Notes on a minibinder for a ribosomal-protein-serine acetyltransferase

The most distinctive residue of this site is an arginine on a strand of the target, long and positively charged, with two aromatic residues close by in the sequence. A binder can answer it with an acid, with flat rings, or with both. The target is the ribosomal-protein-serine acetyltransferase from Actinomycetes, possibly one domain of it, and the binder is a minibinder of 63 residues. The structures were computed, not measured, and so were the outcomes: each effect reported here rests on how a structure prediction model scored the interface. Whether any of these designs binds in reality is unknown.

Target sequence: MREPLADLATADPDLRLVELTATDARDYHDLLRRSHVHLTEFGDYDREVDSTFEEILAHFEKPADRHHRYGIRLSDRLIGRIDLNPVDPPRYSIGYWLGVDALGRGYATLAAQALITHAGAHLAATEIYAGVTHGNHRSVAVLARLGFTQVADFDEYTRFRRRLDDRLSPEGAQPEA

Starting design: MEELEKERIRFRFGFGLSQIARIVERKMKEAGLETVTLEELKKMLSEKQYKEVLFFLEELRED

Modelled complex:
């Protein structure tokens, strides 16, 4: 029995990460439908966008187990999703999407930074991985701002990594200039 | 690793998973499989794709 995930604050007081549950299924379905053109641009979310309300409800009714599923909320409106999943703890992966009306406002960066900080502080995460489908330059830019670097390239996507704790480790204390 | 390669695995149907999940689900659907061993997946995937499955295995499998 996994405890509910705590809400996570971000650097923007109006933006929070809140665990996705079955009570979000209607809002989630509506957001996907409003955003279908954007979300299918690179093929990453075709299945989600094509899902019925009942399929989305069933997804959220399944236990999350080891997966951390957050809704990104702006003033209590659901505007996207961000996940933190185990790769091989203390190594995790992160993935996100925003609805079309939330693009270009820095929310992906704010949400991801908050989740990465949480993973480092509360899960002892040492590495965070993310994949970006080729052509999705917006997401590459978000990851670059978050300190990710490319570590592998595949036919359809690129894998990126951010190392944690290099600024606060005993041997790597950050010098001030 | 040999024991892991013979274990039957149910992968998560999923939102919020890595890109390799889409590839695996498509291959399993084409093969008519609801569960699979790593040995079976190795035959259905390129070497590069198979290594990616191993890298993300904990994310991808159901408990």
């Amino acid at each position: 029995m996994r405890e509910p995930l705590a809400d996570l604050a971000t650097a923007d007081p109006d933006l929070r990460l809140v665990e996705l549950t079955a009570t979000d299924a209607r809002d989630y379905h509506d957001l996907l439908r409003r955003s279908h053109v954007h979300l299918t641009e690179f093929g990453d979310y075709d299945r989600e966008v094509d899902s019925t309300f009942e399929e989305i409800l069933a997804h959220f009714e399944k236990p999350a187990d080891r997966h951390h599923r957050y809704g990104i909320r702006l003033s209590d409106r659901l505007i996207g999703r961000i996940d933190l999943n185990p790769v091989d703890p203390p190594r995790y992966s992160i993935g996100y999407w925003l609805g079309v009306d939330a693009l270009g406002r820095g929310y992906a960066t704010l949400a991801a930074q908050a989740l990465i900080t949480h993973a480092g502080a509360h899960l002892a995460a040492t590495e965070i991985y993310a994949g970006v489908t080729h052509g999705n330059h917006r997401s590459v830019a978000v990851l670059a701002r978050l300190g990710f670097t490319q570590v592998a390239d595949f036919d359809e996507y690129t894998r990126f990594r951010r190392r944690l704790d290099d600024r606060l480790s005993p041997e790597g204390a950050q010098p001030e200039a | 690793m040999e024991e892991l390669e013979k274990e039957r695995i149910r992968f998560r149907f999923g939102f919020g998973l890595s890109q390799i999940a889409r590839i695996v689900e498509r291959k399993m659907k084409e093969a008519g499989l609801e569960t699979v061993t790593l040995e079976e997946l190795k035959k259905m995937l390129s070497e590069k794709q198979y290594k990616e499955v191993l890298f993300f295995l904990e994310e991808l499998r159901e408990d």

The arginine is the target's Arg159. In the starting design it formed a salt bridge with the binder's Glu52 and lay against Phe55 and Phe56, all on the fourth helix. On the same helix, Lys48 reached the target's Asp153 and Phe154. A binder loop placed Phe15 among the target's Tyr28, Glu48, Ile56 and His59, while Arg12 paired with Asp65. This was the first current lead.

The first design carried F15D. The loop residue Phe15 had packed against the target's Tyr28, Glu48, Ile56 and His59. Judged against the current lead, the F15D variant's predicted hold on the target was neither firmer nor looser, so the lead stayed. Asp15 kept contact with His59, now with a hydrogen bond, and formed a salt bridge with Arg81. The new polar contacts probably made up for the lost packing.

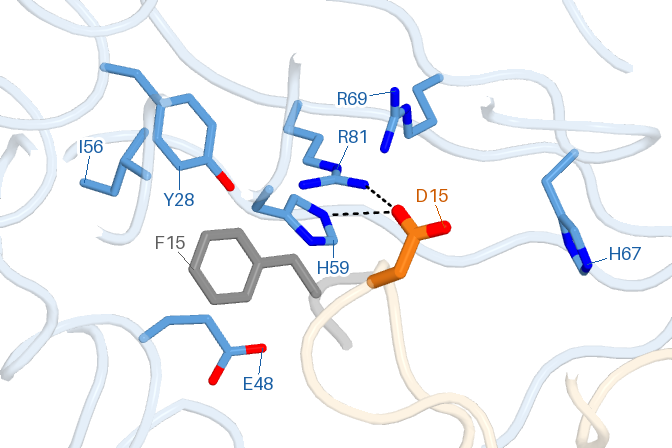
F15D, with the old side chain in gray, the new one in orange and the target's residues, among them Tyr28, Ile56, His59 and Arg81, in blue. Only one of the repeated predictions is pictured each time, with dashes for its possible hydrogen bonds; the text counts only contacts that most of the models share.

The next replacement was E59F, near the end of the fourth helix. Glu59 had touched Asn85 and hydrogen-bonded to Ser93, while its backbone bonded to His67 and Pro86. The E59F variant's predicted grip on the target was no tighter or looser than before, and the lead was kept. Phe59 packed on His67 and Asn85. Packing by the ring may have offset the lost hydrogen bonds.

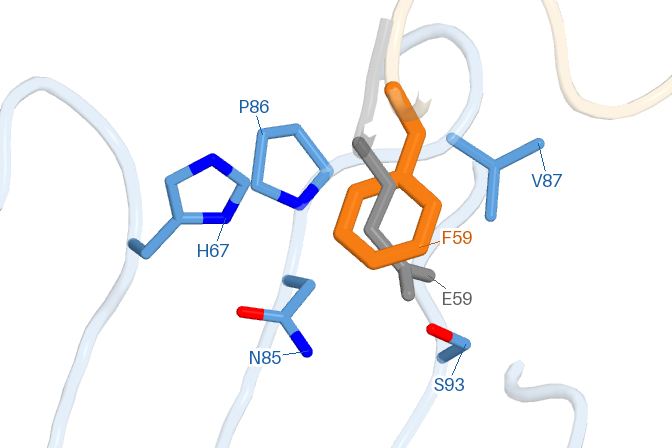
E59F beside the target's His67, Asn85, Pro86, Val87 and Ser93.

K48I came next, on the fourth helix. The side chain of Lys48 had hydrogen-bonded to the backbone of the target's Asp153 and packed on Phe154. The entry for K48I listed its predicted effect on binding as unfavorable, and the replacement was dropped. Ile48 made only slight contact with Val87, Arg91, Tyr129 and Arg159. A likely reason is that isoleucine's side chain cannot form the hydrogen bond that lysine made.

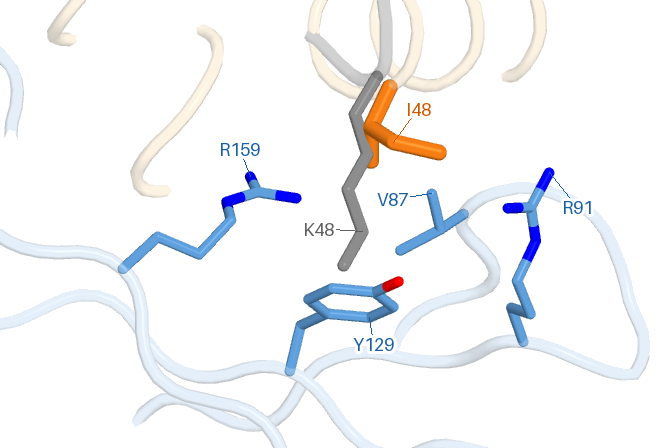
K48I, with the old binder laid onto the new pose, near the target's Val87, Arg91, Tyr129 and Arg159.

R22W changed the second helix, where Arg22 had lain against the target's Asp44. R22W was predicted to leave binding to the target unchanged, and the lead stood. Trp22 came only marginally into contact with Glu156. The arginine's contact was perhaps worth little here, and the larger ring found little to replace it.

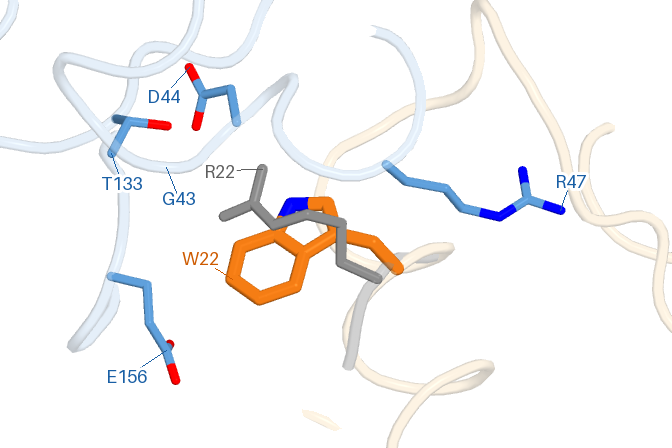
R22W in the neighborhood of the target's Gly43, Asp44, Arg47, Thr133 and Glu156.

K48L returned to Lys48, still bonded to the backbone of Asp153 and packed on Phe154. With K48L introduced, the computed affinity of the binder for the target fell, and the lead was unchanged. Leu48 packed on Val87, Tyr129 and Arg159, but the whole binder shifted, and Arg12 lost its salt bridge with Asp65. Like isoleucine, leucine cannot supply the lost hydrogen bond, and its greasy contacts apparently did not compensate.

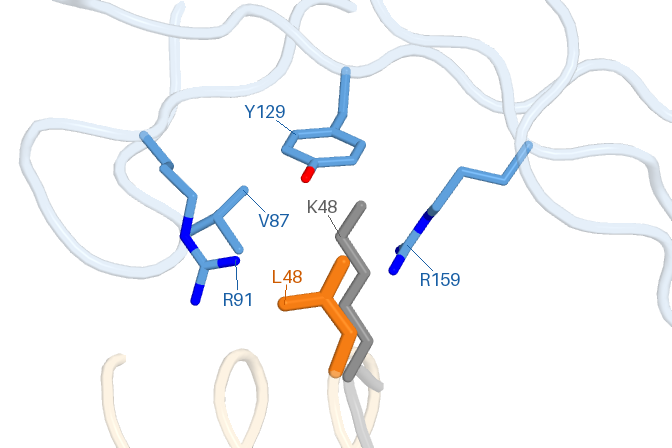
K48L, with the old binder laid onto the new pose, near the target's Val87, Arg91, Tyr129 and Arg159.

F55M replaced a fourth-helix phenylalanine that had packed on the target's Val87, Tyr129 and Arg159. Judged against the current lead, the F55M variant's predicted hold on the target was firmer, and it became the new lead. Met55 itself kept only Tyr129. Elsewhere, the binder's Gln19 gained a hydrogen bond to Thr133, while Arg12 lost its salt bridge with Asp65. The contacts do not clearly explain the gain.

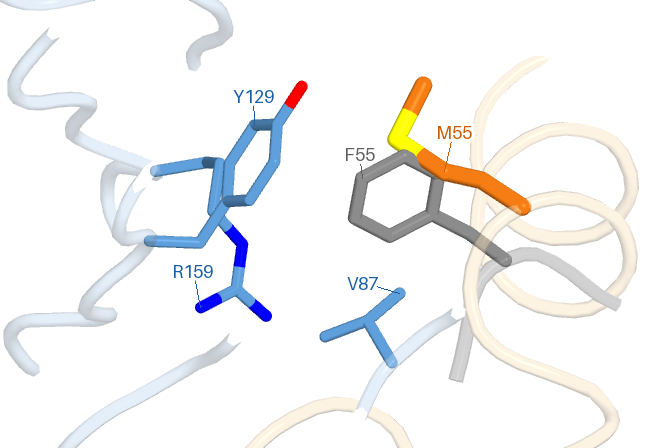
F55M facing the target's Val87, Tyr129 and Arg159.

E59F was then tried again, now alongside Met55. In this lead Glu59 packed on the target's Asn85 and Val87 and hydrogen-bonded to Ser93. The E59F variant's predicted grip on the target was looser than before, so Glu59 was retained. Phe59 packed on Pro86, Val87, Asp88 and Pro89, and Gln19 lost its bond to Thr133. Losing the Ser93 bond cannot be the whole reason, since the same replacement had been neutral in the starting design. The contacts leave the difference open.

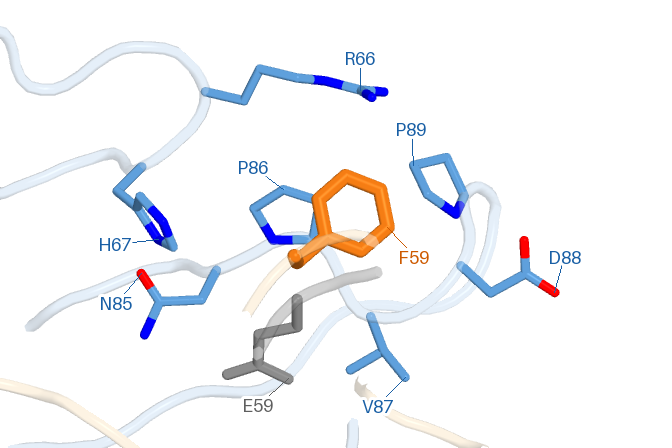
E59F in the Met55 background, with the target's Asn85, Pro86, Val87, Asp88 and Pro89 among the residues drawn.

G16A altered the loop just before the second helix. The backbone of Gly16 had hydrogen-bonded to the target's Glu48. The entry for G16A listed its predicted effect on binding as unfavorable, and the glycine stayed. Ala16 was left with only a faint contact to Glu48, without the hydrogen bond, and Gln19 again lost Thr133. Even one added methyl group may have been too much bulk here.

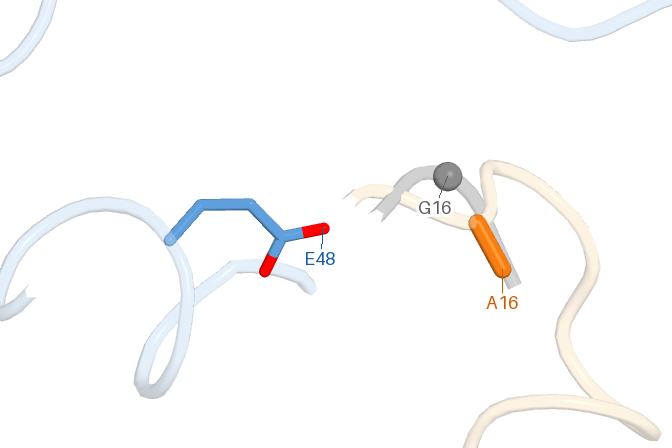
G16A next to the target's Glu48.

E52D shortened the acid facing Arg159. Glu52 had formed a salt bridge with that arginine, hydrogen-bonded to Tyr157, and packed on Phe154 and Tyr157. E52D was predicted to weaken binding to the target, and the lead was not replaced. Asp52 kept the salt bridge, the hydrogen bond and the packing on Phe154, but no longer packed on Tyr157. The shorter side chain probably filled the space less well, though contacts elsewhere also changed.

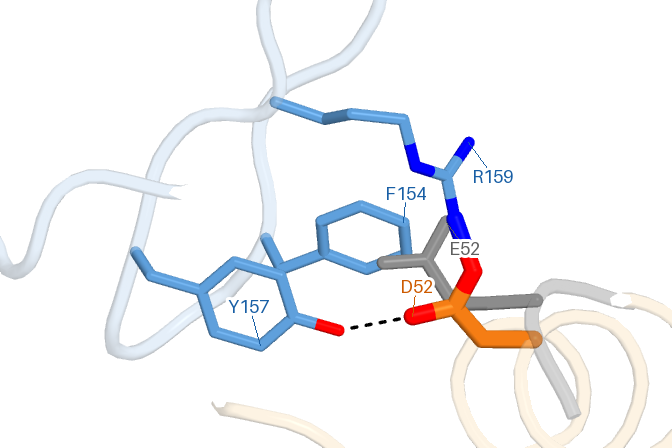
E52D at the target's Phe154, Tyr157 and Arg159.

S18N was a loop replacement at a position where Ser18 had made no steady contact with the target. With S18N introduced, the computed affinity of the binder for the target rose, and the design became the new lead, keeping Met55. Asn18 hydrogen-bonded to Arg159, and the neighboring Leu17 now packed on Tyr45. Asparagine's longer polar side chain likely helped it reach the arginine.

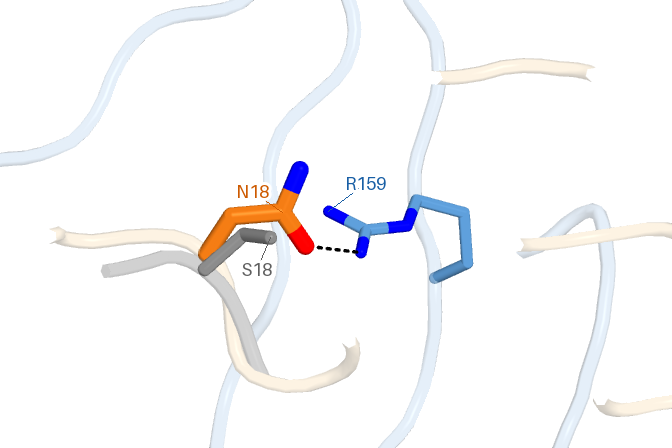
S18N and the target's Arg159.

R12I removed a positive charge from the loop before the second helix. In this lead Arg12 packed on the target's His67, with the acidic Asp65 nearby. Judged against the current lead, the R12I variant's predicted hold on the target was far looser, and Arg12 was kept. The model did not settle on a trustworthy placement, so no new contacts can be described. Loss of the positive charge near Asp65 is a plausible cause.

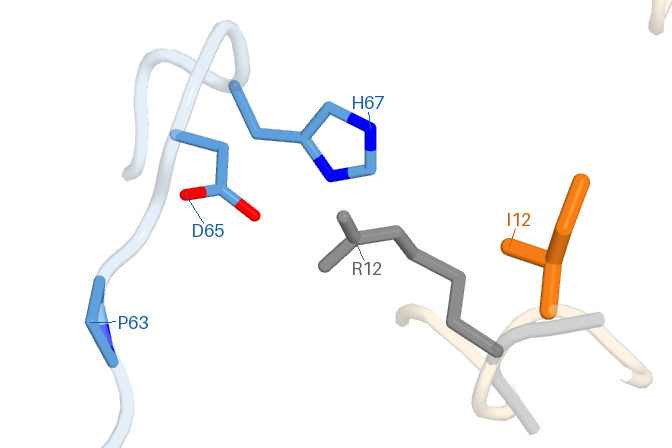
R12I, with the variant laid onto the earlier design's pose, near the target's Pro63, Asp65 and His67.

E52S tested a small, uncharged side chain in place of Glu52, which still had its salt bridge with Arg159, its hydrogen bond to Tyr157 and its packing on Phe154 and Tyr157. The E52S variant's predicted grip on the target was looser than before, and the lead held. Ser52 kept only a hydrogen bond to Arg159, and Asn18 lost its own bond to that residue. The missing negative charge and smaller size both fit the result.

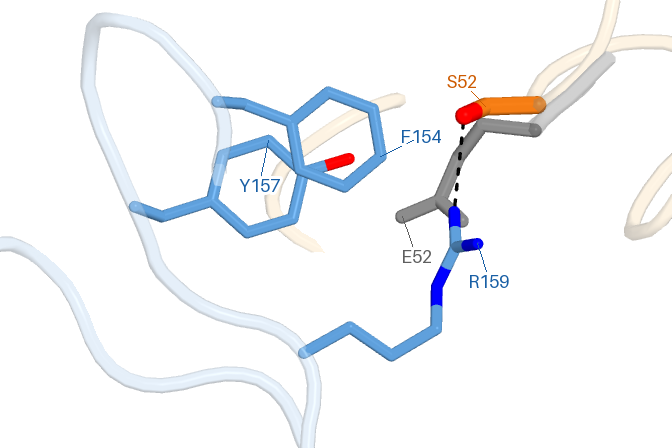
E52S at the target's Phe154, Tyr157 and Arg159.

F56L replaced another fourth-helix phenylalanine, which had packed on the target's Val87, Tyr129 and Arg159. The entry for F56L listed its predicted effect on binding as strongly unfavorable, so Phe56 remained. Again no reliable placement emerged, and the new contacts are unknown. Leucine is smaller and has no aromatic ring, which may have left this part of the interface poorly filled.

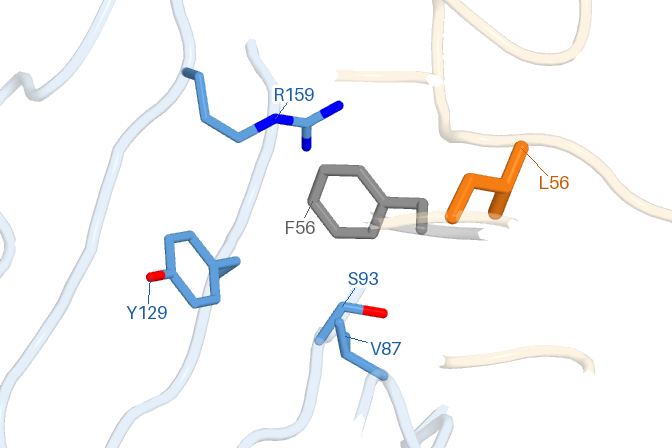
F56L, with the variant laid onto the earlier design's pose, near the target's Val87, Ser93, Tyr129 and Arg159.

I23Q put a polar side chain on the second helix, where Ile23 had packed on the target's Tyr157. I23Q was predicted to leave binding to the target unchanged, and the lead was not altered. Gln23 hydrogen-bonded to Glu156 instead. One polar contact seems to have paid for one hydrophobic contact.

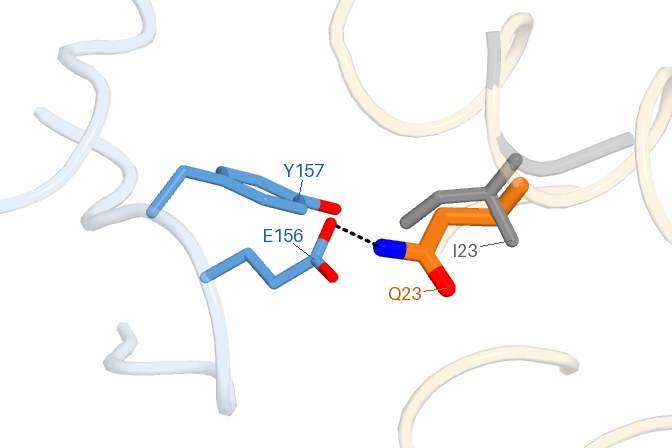
I23Q beside the target's Glu156 and Tyr157.

E52Y placed an aromatic ring where Glu52 had held Arg159 by a salt bridge, bonded to Tyr157 and packed on Phe154 and Tyr157. With E52Y introduced, the computed affinity of the binder for the target fell sharply, and the glutamate was kept. The prediction gave no dependable position for the variant, hence no new contacts. Tyrosine is bulkier and lacks the negative charge that had paired with Arg159, a likely part of the loss.

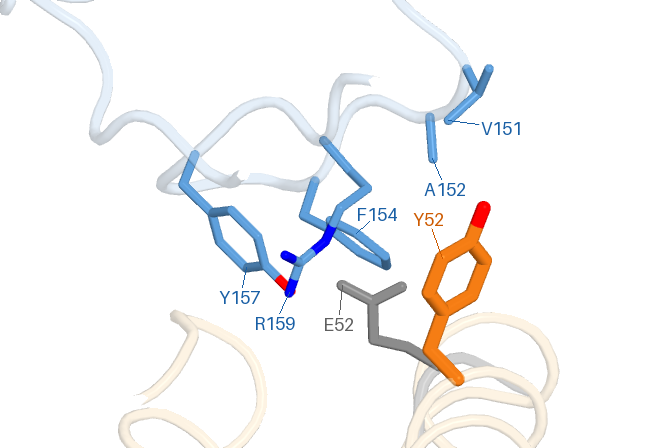
E52Y near the target's Val151, Ala152, Phe154, Tyr157 and Arg159.

K48I was repeated in the lead carrying Met55 and Asn18, where Lys48 still bonded to the backbone of Asp153 and packed on Phe154. Judged against the current lead, the K48I variant's predicted hold on the target was much looser, and the lysine stayed. Ile48 retained the packing on Phe154 but not the hydrogen bond. That loss is again the likely cause, perhaps worsened because Glu52 no longer packed on Tyr157.

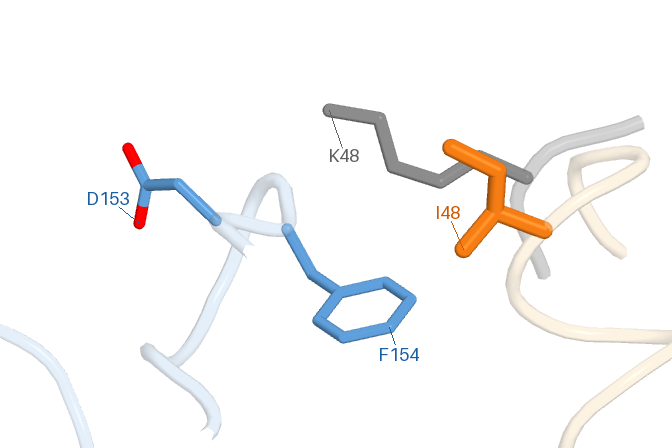
K48I in the later background, with the target's Asp153 and Phe154.

F56W tested a larger ring in place of Phe56 and its packing on Val87, Tyr129 and Arg159. The F56W variant's predicted grip on the target was far looser than before, and the lead was unchanged. Trp56 packed on Val87 and Ser93, giving up Tyr129 and Arg159, and Asn18 and Gln19 lost hydrogen bonds. Tryptophan was probably too large for the space phenylalanine had filled.

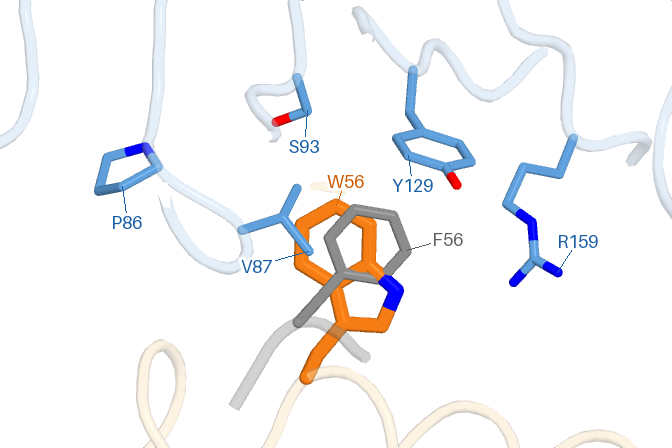
F56W among the target's Pro86, Val87, Ser93, Tyr129 and Arg159.

E59I tried an aliphatic side chain in place of Glu59, which packed on Asn85 and bonded to Ser93, with a backbone bond to His67. The entry for E59I listed its predicted effect on binding as null, so the glutamate was carried on. Ile59 packed on His67 and Pro86, while Leu17 lost Tyr45 and Asn18 lost Arg159. Hydrophobic packing may have balanced the polar losses.

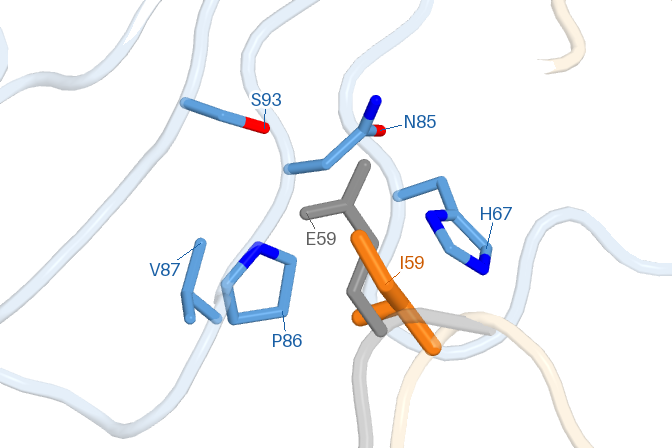
E59I near the target's His67, Asn85, Pro86, Val87 and Ser93.

L17F enlarged a loop side chain that had packed on the target's Tyr45. L17F was predicted to strengthen binding to the target, and it became the new lead. Phe17 still packed on Tyr45 and added Arg81, Asp83, Gly95, Tyr96 and Trp97. The larger aromatic side chain probably gained from covering more of this surface, which is itself rich in rings.

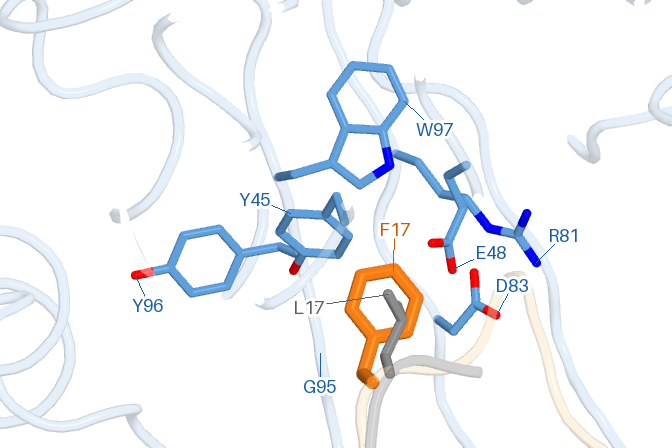
L17F with the target's Tyr45, Glu48, Arg81, Asp83, Gly95, Tyr96 and Trp97.

That was the last design, and it was the overall best: the starting sequence with L17F, S18N and F55M. Its predicted binding was far better than that of the starting design, and its interface was modelled with confidence.

Final design: MEELEKERIRFRFGFGFNQIARIVERKMKEAGLETVTLEELKKMLSEKQYKEVLMFLEELRED

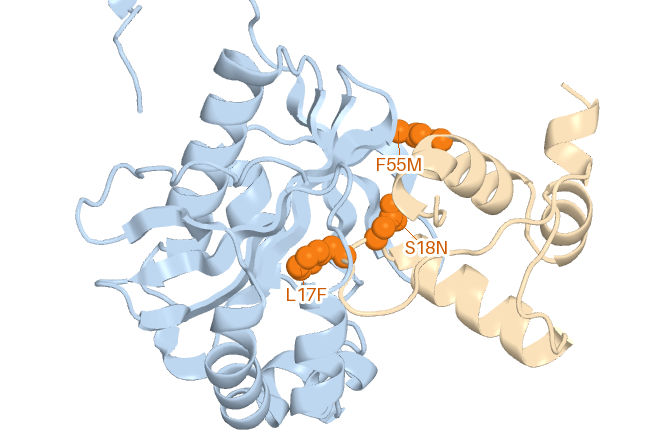
The whole final complex, with the target in pale blue, the binder in pale orange and the side chains that differ from the start as orange spheres.

Taken together, the predictions favor a binder that meets Arg159 and its neighbors with a precise mixture of charge and rings. Position 52 wants glutamate: aspartate, serine and tyrosine were all predicted to be worse, so both the acid and its length seem to matter. Position 56 wants phenylalanine, with leucine and tryptophan both far worse. Position 48 wants a side chain that can bond to the backbone of Asp153, as lysine does; isoleucine and leucine should be avoided.

In the loop, the predictions favor a large aromatic residue at 17, facing Tyr45, Tyr96 and Trp97, and asparagine at 18, within reach of Arg159. Position 16 favors glycine over alanine, and position 12 arginine over isoleucine, near Asp65 and His67. Methionine was preferred to phenylalanine at 55, for reasons the contacts do not show.

Other positions looked more forgiving. Single replacements at 15, 22 and 23 were predicted to be neutral, though each was tried only once. At 59, isoleucine was neutral and phenylalanine was neutral in one background but worse in another, so glutamate is the cautious choice. What to avoid most is trading the polar contacts at 48 and 52 for greasy bulk, or changing the size of the ring at 56.